The target is the human pituitary adenylate cyclase-activating polypeptide type I receptor.

Target sequence: MGSMAHSDGIFKKEQAMCLEKIQRANELMGFNDSSPGCPGMWDNITCWKPAHVGEMVLVSCPELFRIFNPDQDMGVVSRNCTEDGWSEPFPHYFDACGFDEYESET

Starting nanobody, numbered sequentially like the target: QVQLVESGGGLVQPGGSLRLSCAASGFTFGDYVMNWYRQVPGQGLEWVTSITPDGIPRYADSVKGRFTVSRDNPKSTVSLQMNSLKPEDTGVYYCMATDIYAPFDEHWGQGTQVTVSS

Folding the sequences together gives this model.
């Protein structure tokens, strides 16, 4: 990663884009007490689209995770939407992508 | 270009069965989560089931135990076996694909009608 200012700028753009996508996607889902779900979420690394309870969402590791061996497939992270909200990522980001989620924060 | 084509819909009596199929082309099938949604008359779209690239299925509570999703990655197809059908299962069933690298980019089929009535 570059300086703190550069990494802040990169993730701030990704966060802003994600929040805009989430707002539109959440409106289309129409969650309520009768049709509960997990709203879209930015977890400081990945933009998770909204999901229904019981659904599993899968997303590849971000491009910035160059610590993967170039000769290997890109890692994948999943989250389950539960009645209590989103599960933790599985595998955890360090195991799947080589980064802890706290390392993507300023 | 991405194309998803559903088939297998029709009219069936309550308690009957149908098997839907979705043929996919124009993308690397193994990079996609495949989904089934349905549009029930007078309601919005309802998520029915999803299946991961490596074949792990998830189901809405309303269909668990009655519906089975499967995929054939070499043939680029996903199937939905629907058993013990009820009138409330009536609707247009859509195949939808999401790229695990760009999950907000959804690709939708045109849908196939399923009607469950006596």

All structures and binding outcomes here are computed predictions, not measurements.

The first design mutates the nanobody's threonine 52 to tyrosine in CDR2, where the threonine rests against target Leu58. The model predicts a stronger interface, and this design becomes the reference, the best so far and the basis for further mutations. Tyr52 packs against target Met56 and hydrogen-bonds to its backbone, probably because the longer side chain can reach this strand.

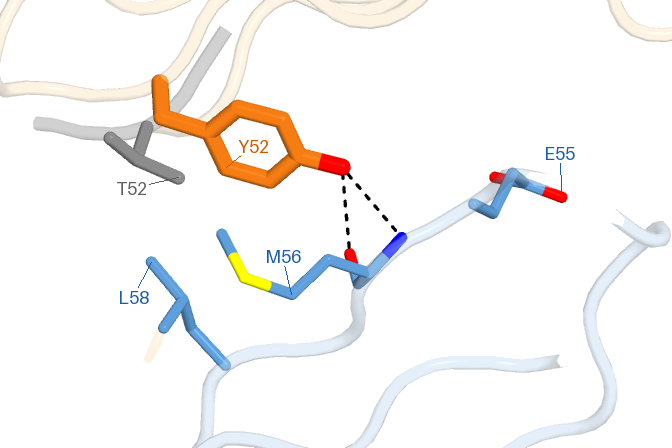
Threonine 52 to tyrosine near target Glu55, Met56 and Leu58, with the old side chain gray, the new one orange and the target blue. The close-ups each come from a single predicted structure, whose polar contacts are dashed; only those that persist from model to model count as bonds in the text.

Two CDR3 mutations follow, isoleucine 100 to leucine and tyrosine 101 to tryptophan. Ile100 touches target Leu58 and forms a backbone hydrogen bond with Ser60, which Tyr101 also contacts. Relative to the reference, predicted affinity falls sharply. No reliable pose emerges; altered branching or added bulk may disturb the backbone pairing.

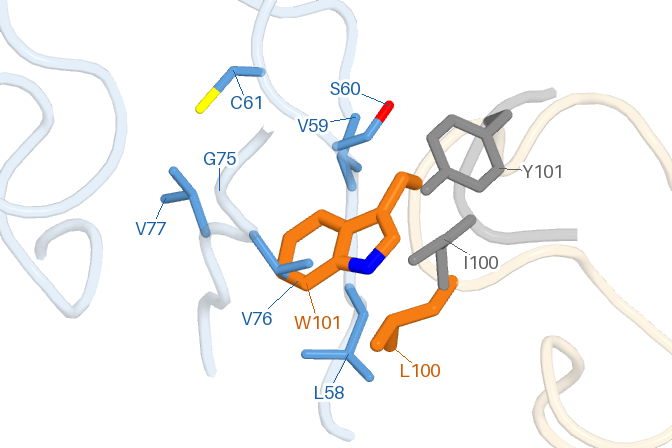
Isoleucine 100 to leucine and tyrosine 101 to tryptophan, overlaid on the earlier pose near target Leu58, Val59 and Ser60.

Also in CDR3, threonine 98 to aspartate is paired with alanine 102 to proline. Thr98 grazes target Lys49, and Ala102 has no steady partner. Predicted binding is up, and both mutations enter the reference. Asp98 packs against target Lys49, while framework Leu45 gains contact with target Met29 and backbone hydrogen bonds to Leu28 and Gly30. Pro102 makes no steady contact. Charge complementarity or a stiffer loop could account for the gain.

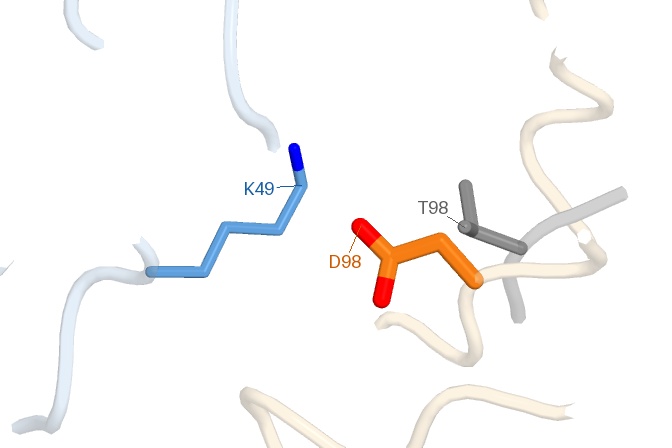
Threonine 98 to aspartate beside target Lys49.

The next design changes arginine 58 to serine in CDR2. The arginine lies against target Met56 and hydrogen-bonds to Asn80 and the Gly54 backbone. The modelled interface is much weaker, with no dependable pose. Serine is probably too short to bridge these sites.

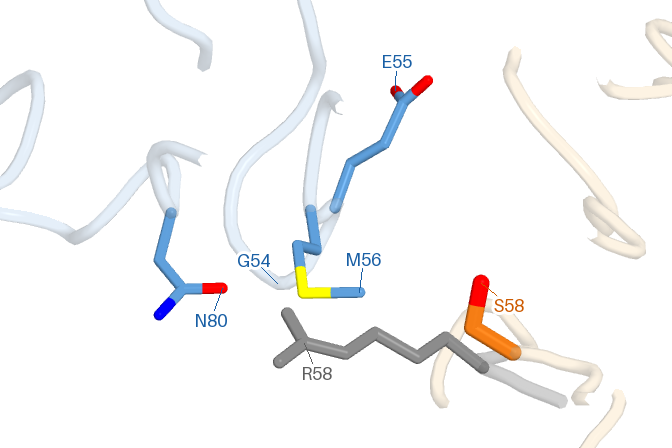
Arginine 58 to serine near target Gly54, Met56 and Asn80.

Tyrosine 52 to glycine removes a side chain that now touches target Met56 and Leu58. Predicted affinity stays near baseline, and the reference is retained. The pose shifts, leaving Gly52 in faint contact with target Leu58 and Val76. Nanobody Leu45 loses its contacts, but Asp31, Val33 and Tyr37 gain contacts with target Ser60, Val59 and Glu55, respectively, which may compensate.

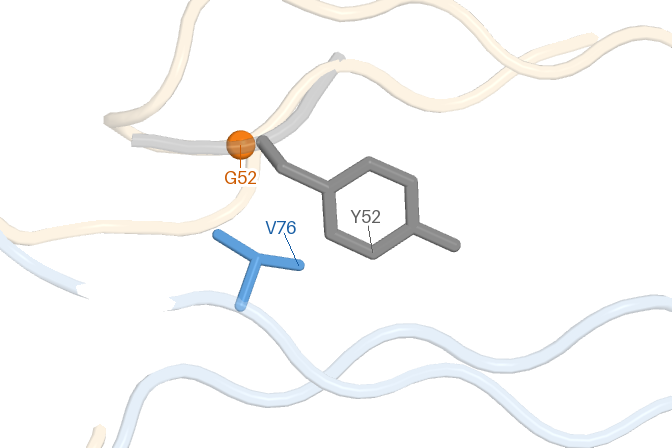
Tyrosine 52 to glycine near target Val76, with the old binder overlaid on the new pose.

Tyrosine 52 to threonine is combined with arginine 58 to glutamine, replacing both CDR2 residues that pack on target Met56. The prediction is a steep drop in binding. Thr52 touches only target Leu58. Gln58 packs on Met56 and bonds to its backbone, but misses Gly54 and Asn80. Both shorter side chains plausibly contribute.

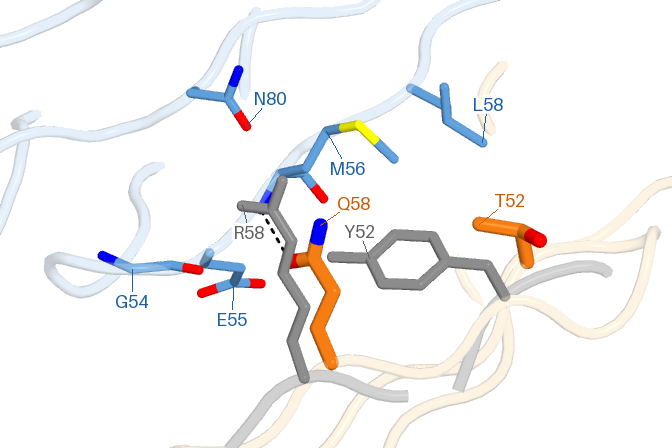
Tyrosine 52 to threonine and arginine 58 to glutamine near target Gly54, Met56, Leu58 and Asn80.

Serine 50 to glycine alters a CDR2 residue that only brushes target Glu55. According to the model, the interface weakens greatly. Gly50 has no steady contact, and framework Tyr37 loses its hydrogen bond to target Glu55. Serine may support this polar site indirectly, although its own contact does not explain so large an effect.

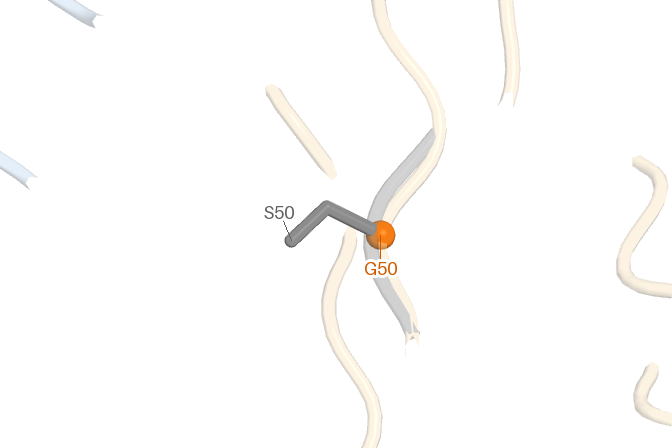
Serine 50 to glycine, with the old binder overlaid on the new pose and no target residue close enough to draw.

In CDR3, tyrosine 101 to serine accompanies proline 103 to phenylalanine. Tyr101 contacts target Ser60 and hydrogen-bonds to Glu63, while Pro103 touches Val59. Predicted affinity rises above the reference, and both mutations are carried forward. Ser101 makes little contact, but Phe103 packs against Glu14, Met17, Cys18 and Lys21 of the target helix and against Cys47, with its backbone bonded to Lys21. Nanobody Pro102 now touches target Pro62 and forms a backbone hydrogen bond with Cys47. Burial of the ring is a likely contributor, though neither mutation is tested alone.

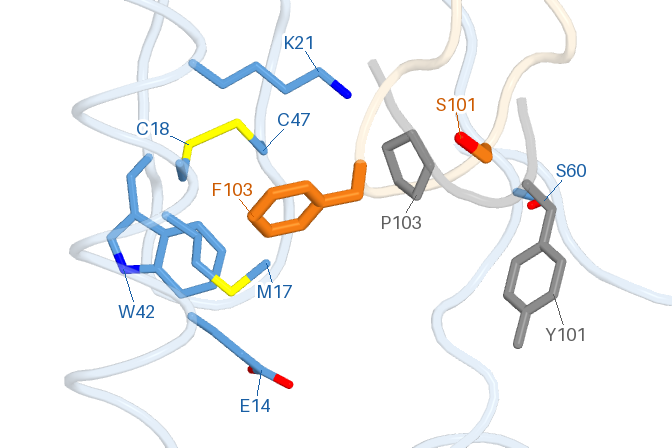
Tyrosine 101 to serine and proline 103 to phenylalanine near target Glu14, Met17, Cys18, Lys21, Cys47 and Ser60.

Serine 50 to leucine and tyrosine 52 to histidine change the residues facing target Glu55 and the Met56–Leu58 surface, respectively. Predicted binding is far lower, and no pose is trustworthy. Leucine may crowd the acidic site, or histidine may fail to reproduce the tyrosine's fit.

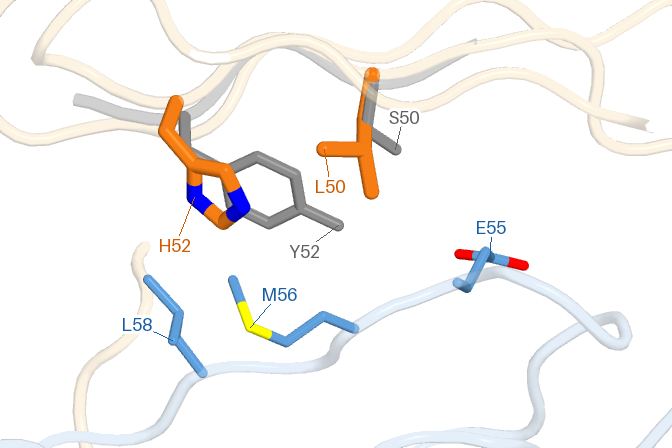
Serine 50 to leucine and tyrosine 52 to histidine, overlaid on the earlier pose near target Glu55, Met56 and Leu58.

Tyrosine 52 to tryptophan and arginine 58 to leucine replace residues that hydrogen-bond to target Met56, Gly54 and Asn80. The model predicts a much weaker interface. Both new side chains pack on target Met56, and Trp52 also on Leu58, but those hydrogen bonds disappear. Nonpolar contact alone appears insufficient here.

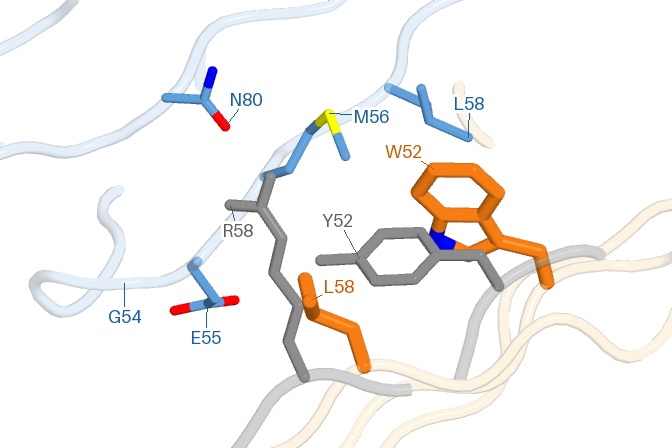
Tyrosine 52 to tryptophan and arginine 58 to leucine near target Gly54, Met56, Leu58 and Asn80.

Proline 53 to leucine in CDR2 is paired with aspartate 98 to leucine. The original residues lightly touch target Leu58 and Lys49, respectively. Against the reference, computed affinity is lower. Each leucine packs on the same partner, but nanobody Tyr52 loses target Leu58, and Phe103 loses Met17 and its bond to Lys21. The added bulk may displace more useful contacts.

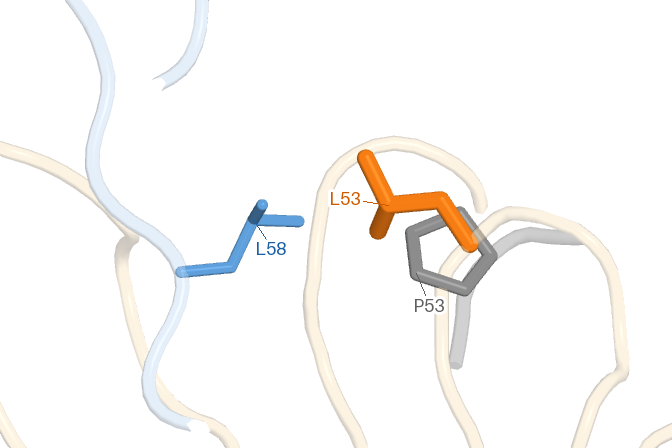
Proline 53 to leucine beside target Leu58.

The next design carries phenylalanine 103 to methionine and phenylalanine 104 to tyrosine. Both rings contact the target helix and Cys47, with Phe104 also reaching Trp48 and Lys49. Predicted binding is essentially flat, so the reference stands. Met103 keeps most of the packing, while Tyr104 loses target Ile22 and Ala25 but holds the rest. This surface seems to accept other large, mostly nonpolar side chains.

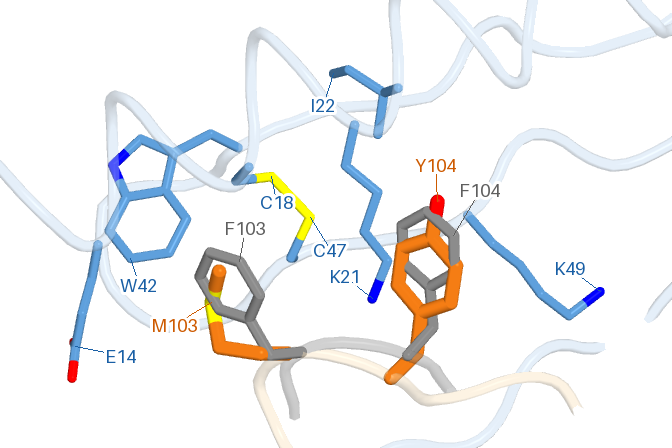
Phenylalanine 103 to methionine and phenylalanine 104 to tyrosine near target Glu14, Cys18, Lys21, Ile22, Cys47 and Lys49.

Glutamate 106 to tryptophan replaces a CDR3 residue that forms a salt bridge with target Lys49. The modelled interface is about as strong as before, and the mutation is not retained. Trp106 spreads over target Ala25, Met29, Lys49 and Pro50, so broader packing may offset the lost charge pair.

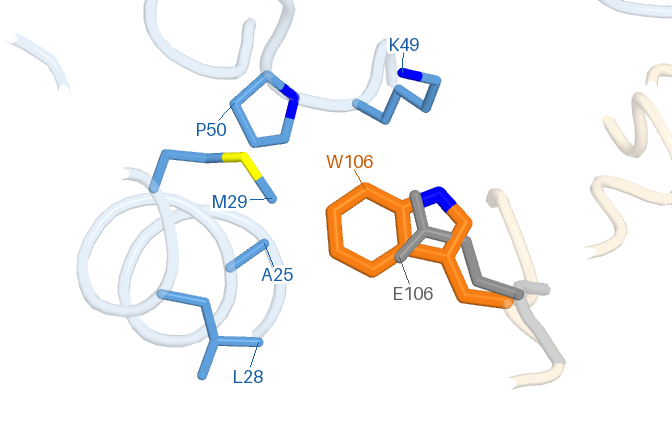
Glutamate 106 to tryptophan near target Ala25, Met29, Lys49 and Pro50.

Valine 33 to asparagine in CDR1 is combined with tyrosine 52 to alanine. Both original residues touch target Leu58, and the tyrosine also engages Met56. Predicted affinity drops far below the reference. The model finds no convincing pose, possibly because the pair strips nonpolar cover from target Leu58.

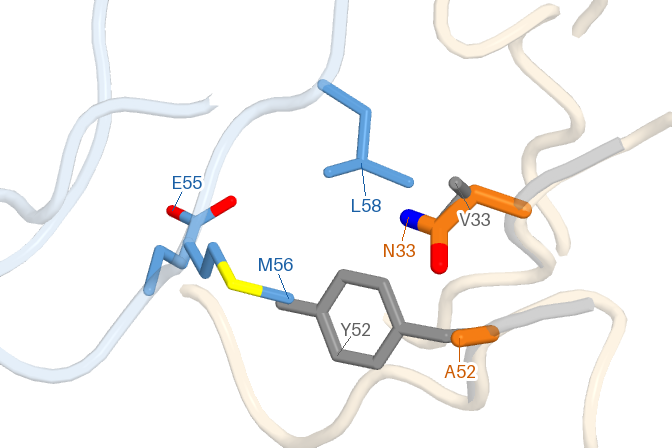
Valine 33 to asparagine and tyrosine 52 to alanine, overlaid on the earlier pose near target Met56 and Leu58.

Serine 50 to alanine and aspartate 98 to glycine remove slight contacts with target Glu55 and Lys49. Binding is predicted to fall steeply. Neither replacement has a steady partner, and nanobody Pro102, Phe103 and Glu106 each lose some packing. The missing hydroxyl or a more flexible CDR3 could be responsible.

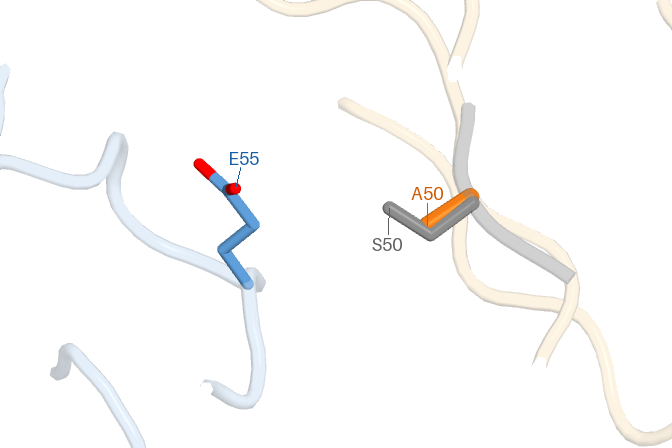
Serine 50 to alanine beside target Glu55.

Tyrosine 52 to serine is tested alone, at the contact with target Met56 and Leu58. The model indicates a weaker interface. Ser52 makes no steady contact, and nanobody Val33 loses target Leu58. Serine apparently gives up the ring's contacts without the compensating shift seen earlier with glycine.

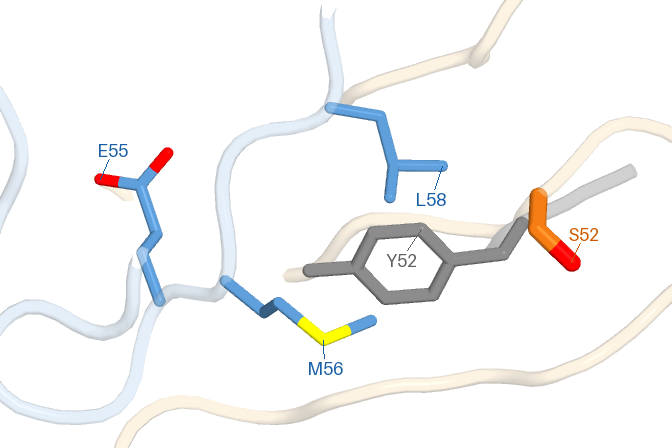
Tyrosine 52 to serine near target Glu55, Met56 and Leu58.

Serine 50 to threonine revisits the light contact with target Glu55. Expected affinity remains at baseline, and the reference keeps serine. Thr50 grazes the same glutamate. Alongside the glycine, alanine and leucine designs, this suggests a preference for a small hydroxyl-bearing side chain.

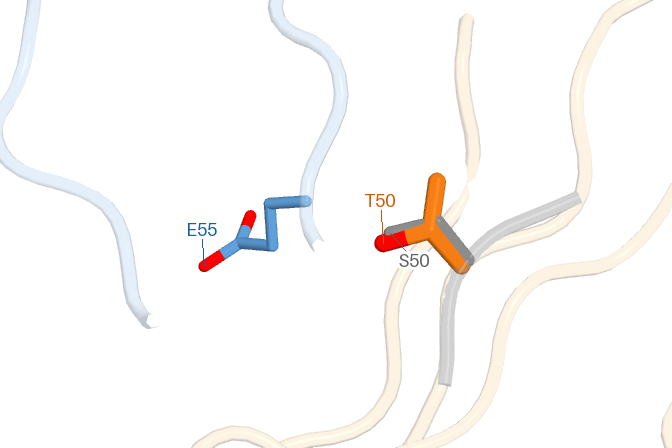
Serine 50 to threonine beside target Glu55.

Tyrosine 52 to isoleucine and phenylalanine 103 to lysine replace the rings on target Met56 and on the helix around Met17, respectively. Predicted binding is down sharply, with no credible pose. Isoleucine cannot supply the side-chain hydrogen bond, and lysine would bring positive charge close to target Lys21; either may matter.

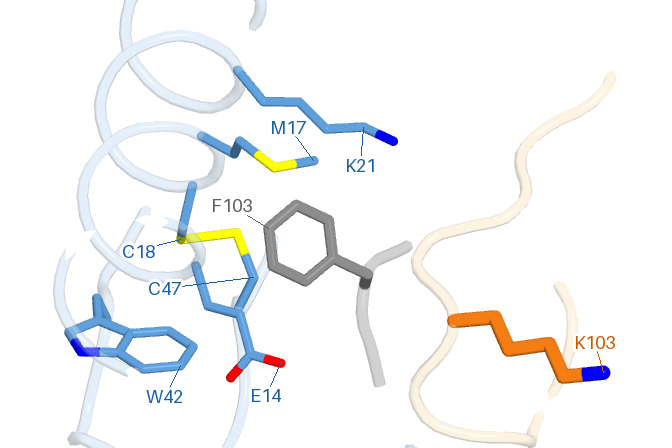
Phenylalanine 103 to lysine, overlaid on the earlier pose near target Glu14, Met17, Cys18, Lys21 and Cys47.

Proline 102 to serine is paired with phenylalanine 103 to proline. Pro102 engages target Cys47 and Pro62, and Phe103 lies against the helix. The model predicts a weaker interface. Ser102 has no steady contact, Pro103 moves to target Lys49 and Val59, and nanobody Phe104 loses Ala25 and its bond to Lys21. The loop's reduced hold on the helix is the likely cause.

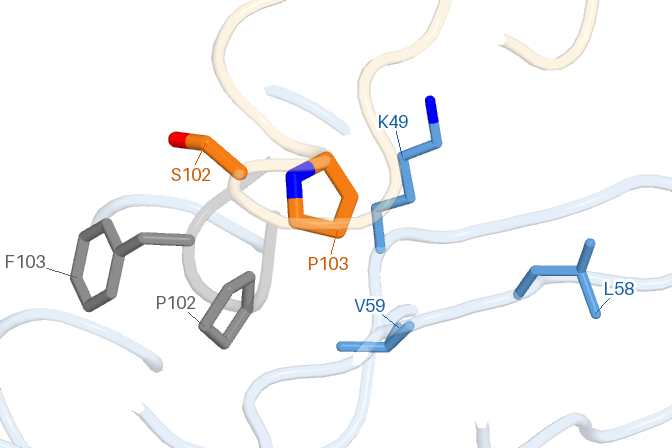
Proline 102 to serine and phenylalanine 103 to proline near target Lys49, Leu58 and Val59, with the old binder overlaid on the new pose.

The best design is the eighth, which carries threonine 52 to tyrosine, threonine 98 to aspartate, tyrosine 101 to serine, alanine 102 to proline and proline 103 to phenylalanine. Its predicted binding is far better than that of the start, and its interface is modelled with confidence.

Final sequence: QVQLVESGGGLVQPGGSLRLSCAASGFTFGDYVMNWYRQVPGQGLEWVTSIYPDGIPRYADSVKGRFTVSRDNPKSTVSLQMNSLKPEDTGVYYCMADDISPFFDEHWGQGTQVTVSS

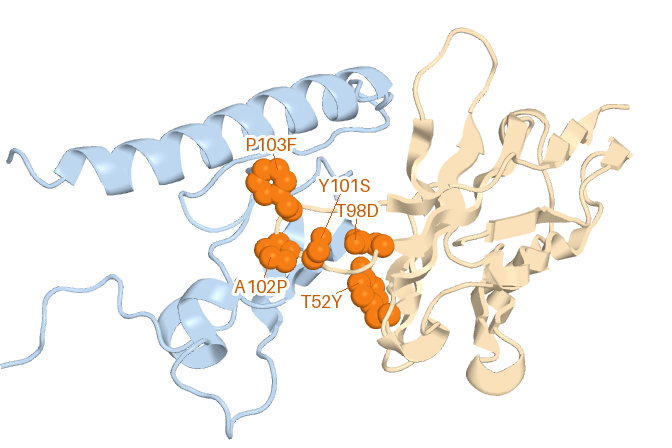
The final complex, with the target pale blue, the binder pale orange and the side chains that differ from the start as orange spheres.

On the target strand around Met56, the predictions favor side chains that combine packing with hydrogen bonding. Nanobody Arg58 reaches target Gly54 and Asn80, and Tyr52 covers Met56 and Leu58, although glycine at 52 is tolerated in a shifted pose. Position 50 suits serine or threonine. Nanobody Val33, Tyr37, Leu45 and Trp47 extend this face.

Against the target helix and Cys47, the predictions favor large, mostly nonpolar residues at nanobody positions 103 and 104, with Ile100 and Pro102 providing backbone bonds to target Ser60 and Cys47. Position 106 can meet target Lys49 with either an acid or a broad aromatic ring. The changes to avoid are replacing Arg58 with a shorter residue, removing the hydroxyl at 50 and putting serine at 52. Added bulk at 53 or 101, loss of Asp98, and lysine or proline at 103 also look unfavorable, though that evidence comes from paired mutations.